The target is a DUF1573 domain-containing protein from Flavobacteriia.

Target sequence: MKIIYTTLALSFFFFLYSCNNSTELELGEKTIIKVNEVFDAGEVMKGKIIEAKFSVKNEGKNPLIIGEVRGSCACTVASKPTEPIQPGDTKEIIAKVNTDKMSSGKISKSVRIVANTEPSVTIVTIKAKIKI

Starting nanobody, numbered sequentially along the chain: QVQLVESGGGLVQPGGSLRLSCAASGFTSDNIYMYWVRQAPGKGPEWLSHMHVKGSSAKYTDSVKGRFTISRDNAKNTLYLQMNSLKPDDTAVYYCVAIVLDPGIRFYWGQGTQVTVSS

Every structure and every verdict on binding here comes from computation, and none from measurement.

## Mutant 1: F107R

The bottom line on F107R is much poorer predicted binding than the template, meaning the best design so far, here the starting nanobody. F107, in the binder's CDR3 loop, rests against target E29 and I65. Arginine could in principle pair with the glutamate, but the mutant cannot be placed reliably on the target. The template keeps F107.

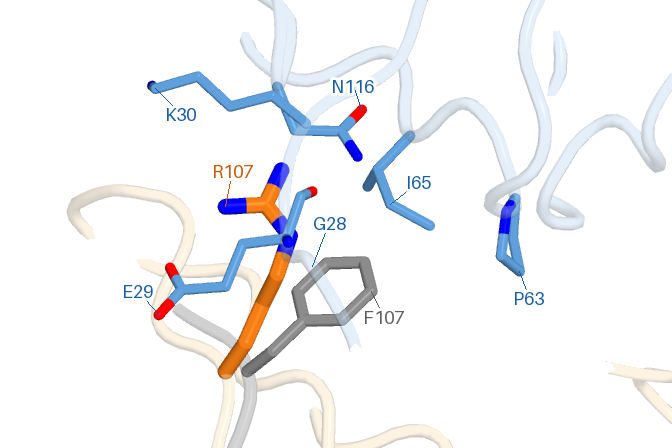
F107R overlaid on the template's pose, with the old side chain gray, the new one orange, and target residues including E29 and I65 blue. Dashes in these pictures mark polar contacts in a single prediction; only those that persist from model to model count as bonds in the text.

## Mutant 2: F107G

F107G is flagged as far looser than the template in the prediction. Glycine removes the whole side chain that meets target E29 and I65, and it makes the backbone more flexible. Either effect could matter, and with no dependable model of the complex they cannot be separated.

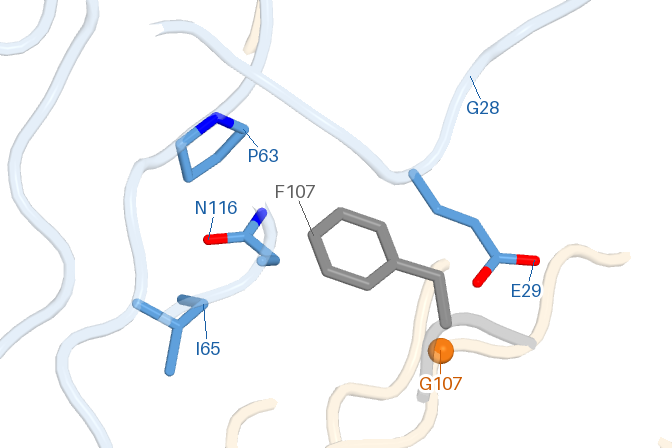
F107G overlaid on the template's pose, near target E29, I65 and N116.

## Mutant 3: Y35V

Predicted affinity for Y35V is compromised. Y35, in the binder's CDR1, lies against target P63 and P84 and hydrogen-bonds to Q86. Aromatic faces pair well with proline rings, whereas valine is short and has no hydroxyl. It plausibly gives up both kinds of contact, although its placement is uncertain. Y35 stays.

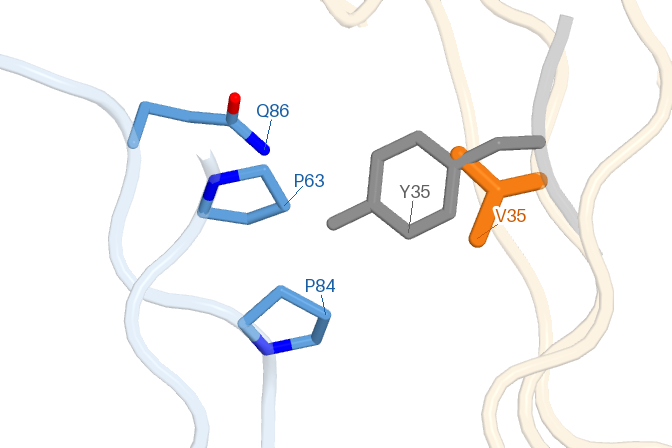
Y35V beside target P63, P84 and Q86.

## Mutant 4: F107V

Mutant F107V is predicted to be strongly affinity-lowering. Valine retains the nonpolar character of the ring that touches target E29 and I65, but has much less reach. No trustworthy binding arrangement emerges, which suggests that being hydrophobic is not enough at this position.

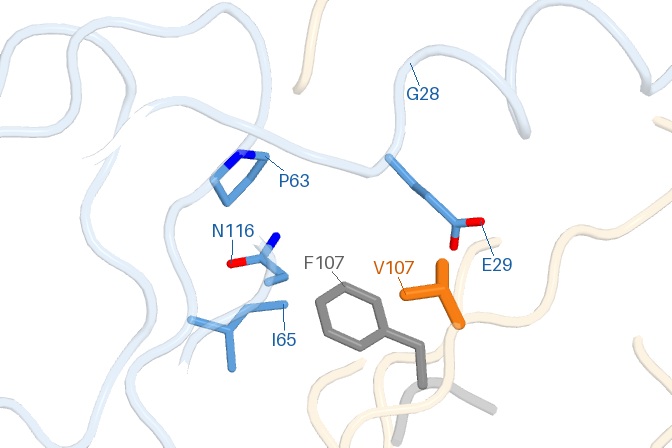
F107V among target residues including E29, P63 and I65.

## Mutant 5: F107K

The call for F107K is that predicted binding is sharply down. Lysine replaces the ring beside target E29 and I65 with a flexible, charged chain, whose contacts cannot be assigned with confidence. As with arginine, a nearby glutamate is apparently too little reason to put a positive charge here.

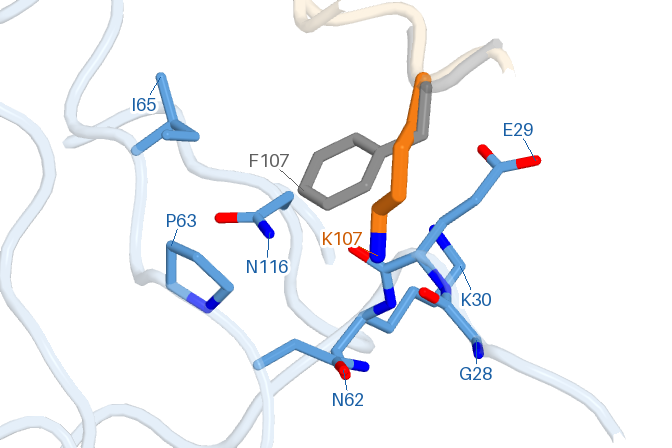
F107K overlaid on the template's pose, near target E29, K30 and I65.

## Mutant 6: Y35W

Y35W comes down to poorer predicted binding. Tryptophan could still offer an aromatic face to target P63 and P84, but it is bulkier and lacks tyrosine's hydroxyl for bonding to Q86. The mutant has no well-defined bound position, so a mismatch in shape is only an inference. Tyrosine is retained.

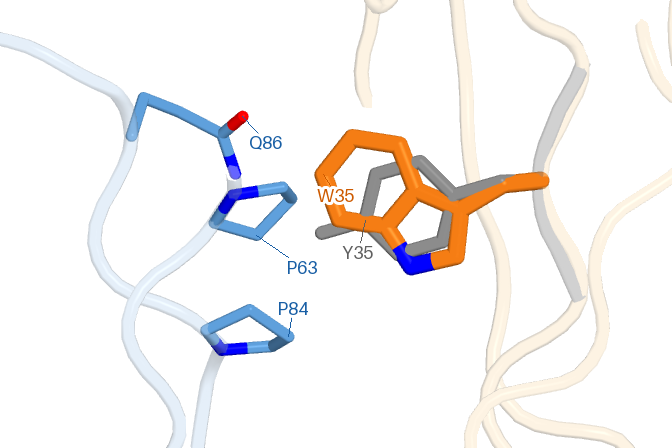
Y35W overlaid on the template's pose, with target P63, P84 and Q86.

## Mutant 7: I105V

The prediction flags I105V as probably looser than the template. In the binder's CDR3, I105 nestles against target I65, A115 and N116. Valine is only one carbon smaller, yet the modelled complex becomes unreliable. The full length of isoleucine may be needed to cover this patch, and I105 stays.

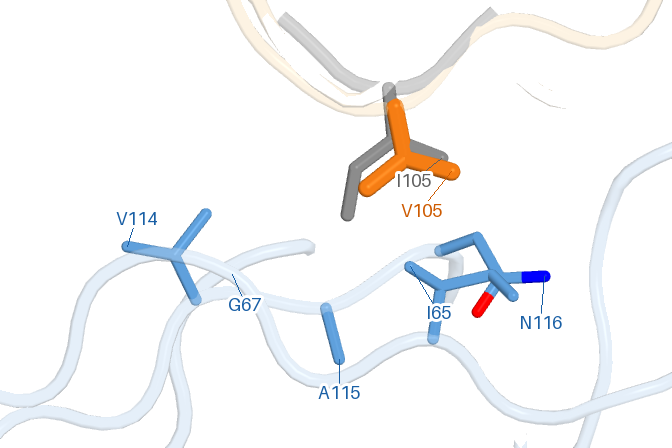
I105V overlaid on the template's pose, near target I65, A115 and N116.

## Mutant 8: F107L

For F107L, computed affinity is severely compromised. Leucine is a fairly large hydrophobic substitute for the ring against target E29 and I65, but it too leaves the binder without a convincing placement. This points to a need for phenylalanine's size or flat aromatic shape.

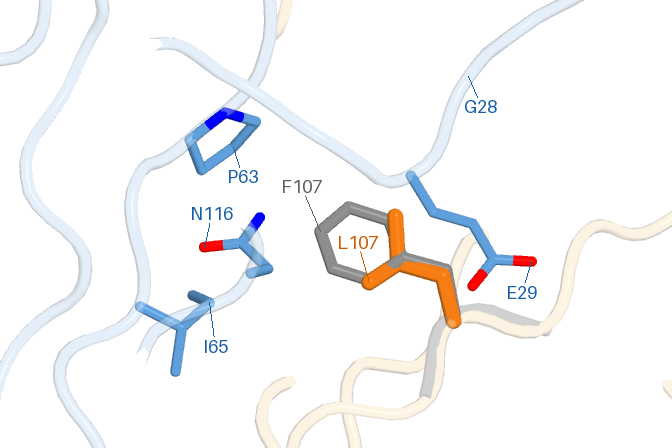
F107L overlaid on the template's pose, beside target E29, I65 and N116.

## Mutant 9: Y35R

Y35R is modelled as strongly affinity-lowering, a larger setback than valine or tryptophan at this position. Arginine can donate hydrogen bonds, but its charged chain is probably a poor replacement for a ring lying against target P63 and P84. Its own contacts remain unresolved, and the template keeps Y35.

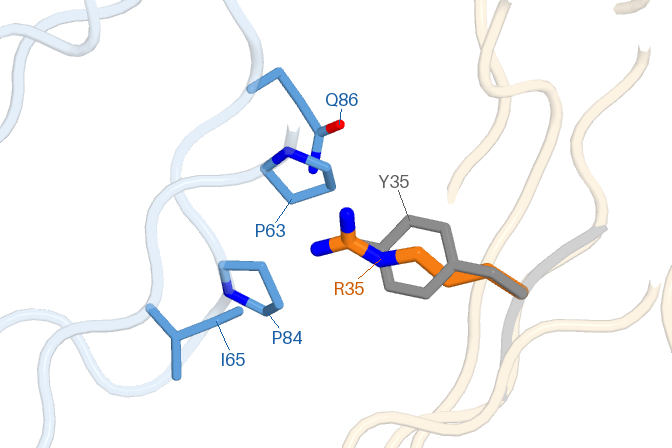
Y35R overlaid on the template's pose, with target P63, I65, P84 and Q86.

## Mutant 10: H50D

For H50D, the computed call is that binding is down. H50, in the binder's CDR2, only grazes target E83 and Q86. Aspartate is shorter and brings a negative charge near E83, so repulsion is a reasonable guess, though there is no reliable structure to check it against. The starting nanobody remains the template.

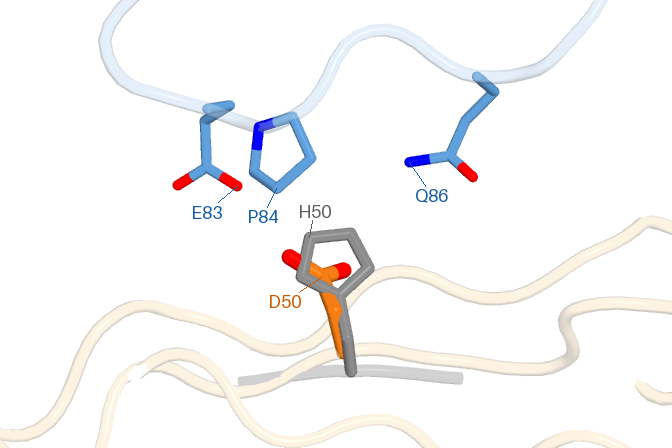
H50D overlaid on the template's pose, near target E83, P84 and Q86.

## Mutant 11: H50F

The bottom line on H50F is improved predicted binding. Where histidine merely brushes target E83 and Q86, phenylalanine settles against P84 and Q86. A somewhat larger, nonpolar ring seems to suit the proline surface, turning a marginal contact into useful packing. H50F is carried forward into the template.

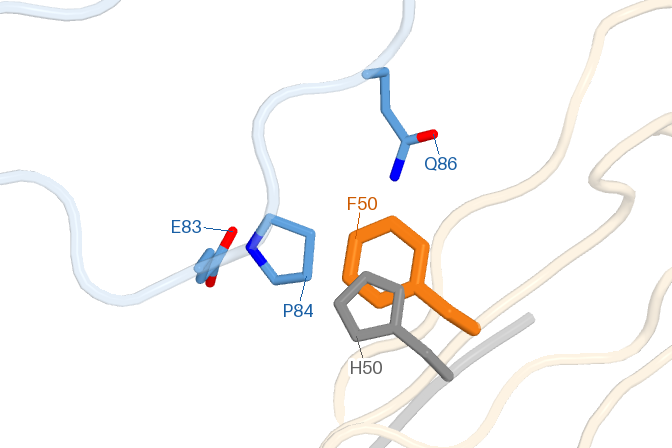
H50F beside target E83, P84 and Q86.

## Mutant 12: Y33W

Y33W is flagged in the prediction as probably tighter than the template. In the H50F design, Y33 of the binder's CDR1 touches target T82, E83 and P84, but lacks the hydrogen bond to the T82 backbone seen in the starting complex. Tryptophan makes that bond, presumably through its ring NH, while still covering E83 and P84. Y33W joins H50F in the template.

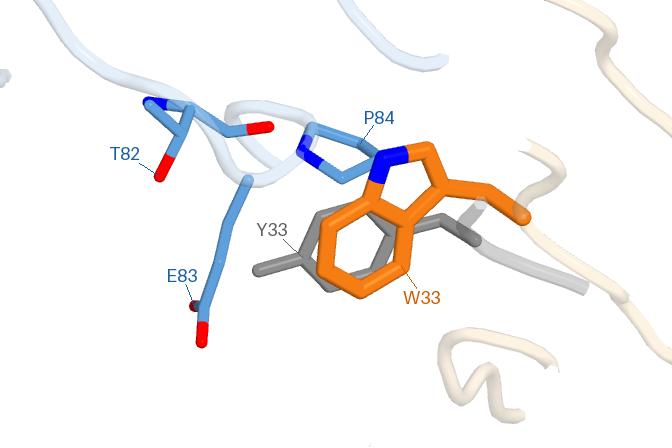
Y33W beside target T82, E83 and P84.

## Mutant 13: F50S

Expected affinity for F50S is badly compromised. Binder F50 leans on target P84 and Q86, whereas the small, polar serine keeps no consistent contact with the target. The loss supports the idea that filling this space is what makes phenylalanine useful. F50 stays.

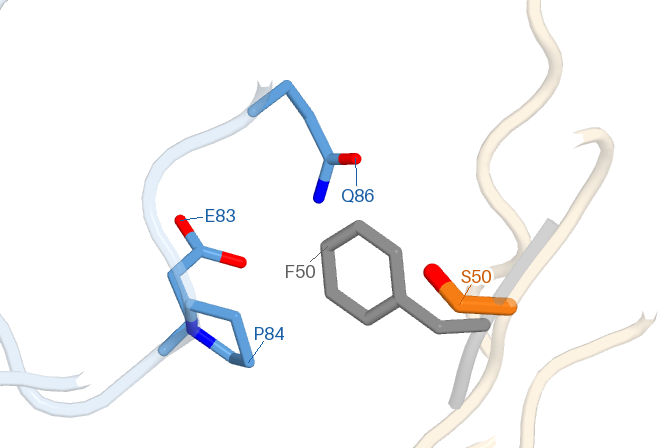
F50S with target E83, P84 and Q86.

## Mutant 14: K54N

Mutant K54N is predicted to be affinity-enhancing. Neither lysine nor asparagine at this CDR2 position holds a lasting contact with the target, so direct contacts do not explain the gain. Nearby, binder S57 acquires a hydrogen bond to target E83, which may reflect a change in how the loop sits. The template now carries Y33W, H50F and K54N.

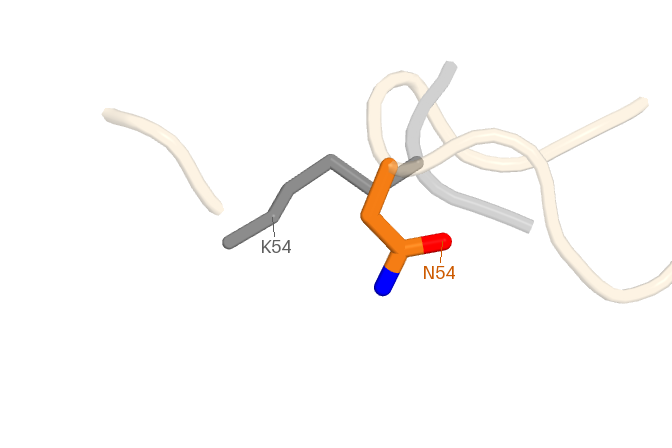
K54N, with no target residue close enough to be drawn.

## Mutant 15: W33N

The call for W33N is a steep drop in predicted binding. Binder W33 spans target T82, E83 and P84 and bonds to the T82 backbone, while asparagine reaches only P84. Binder Y35 gains a hydrogen bond to target Q86, but this apparently cannot make up for the lost ring and backbone bond. W33 is retained.

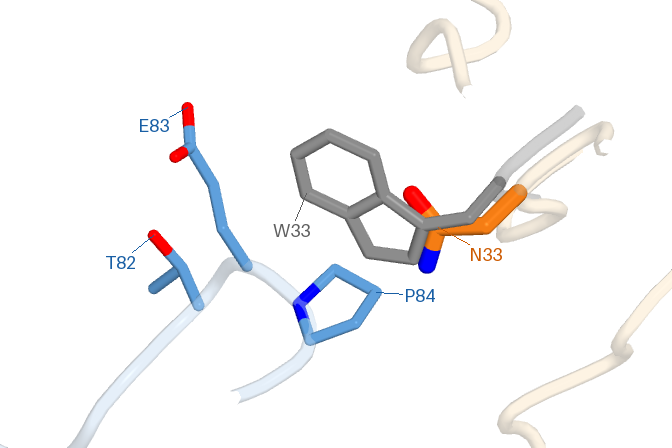
W33N with target T82, E83 and P84.

## Mutant 16: I99V

I99V amounts to poorer predicted binding. This residue in the binder's CDR3 touches target I65 both before and after the mutation, so no lost partner accounts for the result. The smaller valine may simply fit less snugly against that hydrophobic side chain. The template keeps I99.

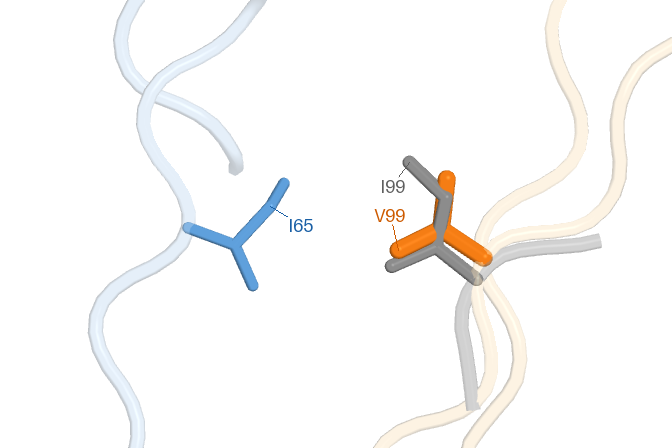
I99V next to target I65.

## Mutant 17: F50L

The prediction marks F50L as probably looser than the template. Binder F50 now contacts target E83, P84 and Q86, and leucine retains only P84. Binder W33 also loses its packing against target T82, hinting that the two binder rings support each other. Leucine costs less than serine does, consistent with partial filling of the space, but F50 stays.

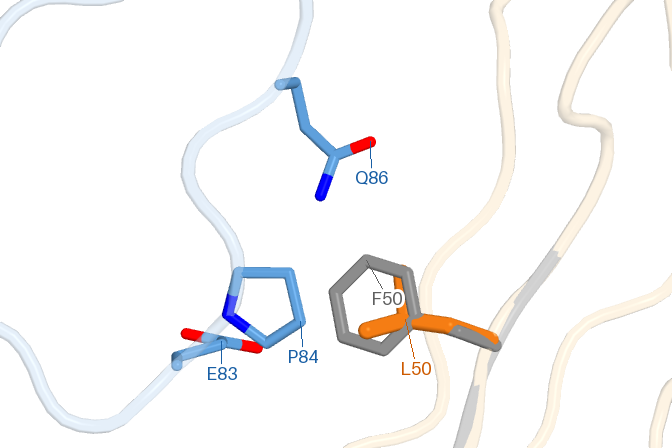
F50L with the template overlaid on the new pose, near target E83, P84 and Q86.

## Mutant 18: F107P

Modelled affinity for F107P is severely compromised. In the current template, binder F107 sits against target E29 and N116. Proline keeps only the E29 contact, and the binder shifts on the target. Losing the aromatic ring probably hurts again, and proline's constrained backbone may also distort CDR3. The mutation is not kept.

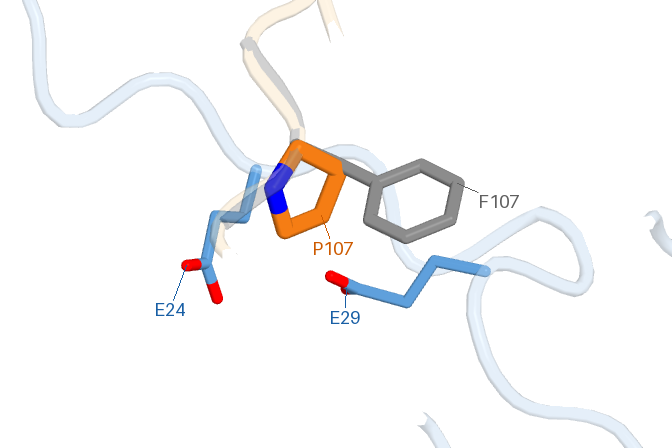
F107P with the template overlaid on the new pose, near target E24 and E29.

## The final design and what the target favors

The best design combines Y33W, H50F and K54N. It is predicted to bind far better than the starting nanobody, and its interface is modelled with confidence.

Final sequence: QVQLVESGGGLVQPGGSLRLSCAASGFTSDNIWMYWVRQAPGKGPEWLSFMHVNGSSAKYTDSVKGRFTISRDNAKNTLYLQMNSLKPDDTAVYYCVAIVLDPGIRFYWGQGTQVTVSS

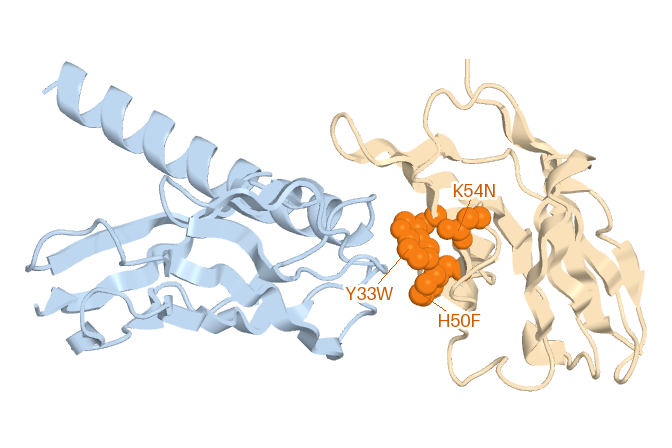
The whole final complex, with the target pale blue, the binder pale orange, and the side chains changed by Y33W, H50F and K54N as orange spheres.

The predictions favor aromatic side chains around the target loop containing T82, E83, P84 and Q86. Binder position 33 does best with tryptophan, which combines broad packing with a backbone hydrogen bond. Position 50 does best with phenylalanine. Position 35, against target P63 and P84, prefers tyrosine to valine, arginine and even tryptophan, so a larger ring is not automatically better.

In CDR3, the predictions favor full-sized hydrophobic residues. Binder I99, L101 and I105 gather around target I65, and trimming either isoleucine to valine is costly. F107, against target E29 and N116, is especially sensitive: every replacement tried brings a large predicted loss.

Polar contacts complete the modelled interface. Binder S57 hydrogen-bonds to target E83, and binder K59 forms a salt bridge with the same glutamate. Framework residues W47 and W109 hydrogen-bond to target N62 and E29, respectively. These binder positions, like L101, are untested by mutation. Asparagine is favored over lysine at binder position 54, probably through an indirect effect.

Overall, the predictions favor keeping well-fitted rings and isoleucines at the interface. They argue against shrinking those side chains, and against the charged replacements tried at binder positions 35, 50 and 107, even where an opposite charge lies nearby on the target.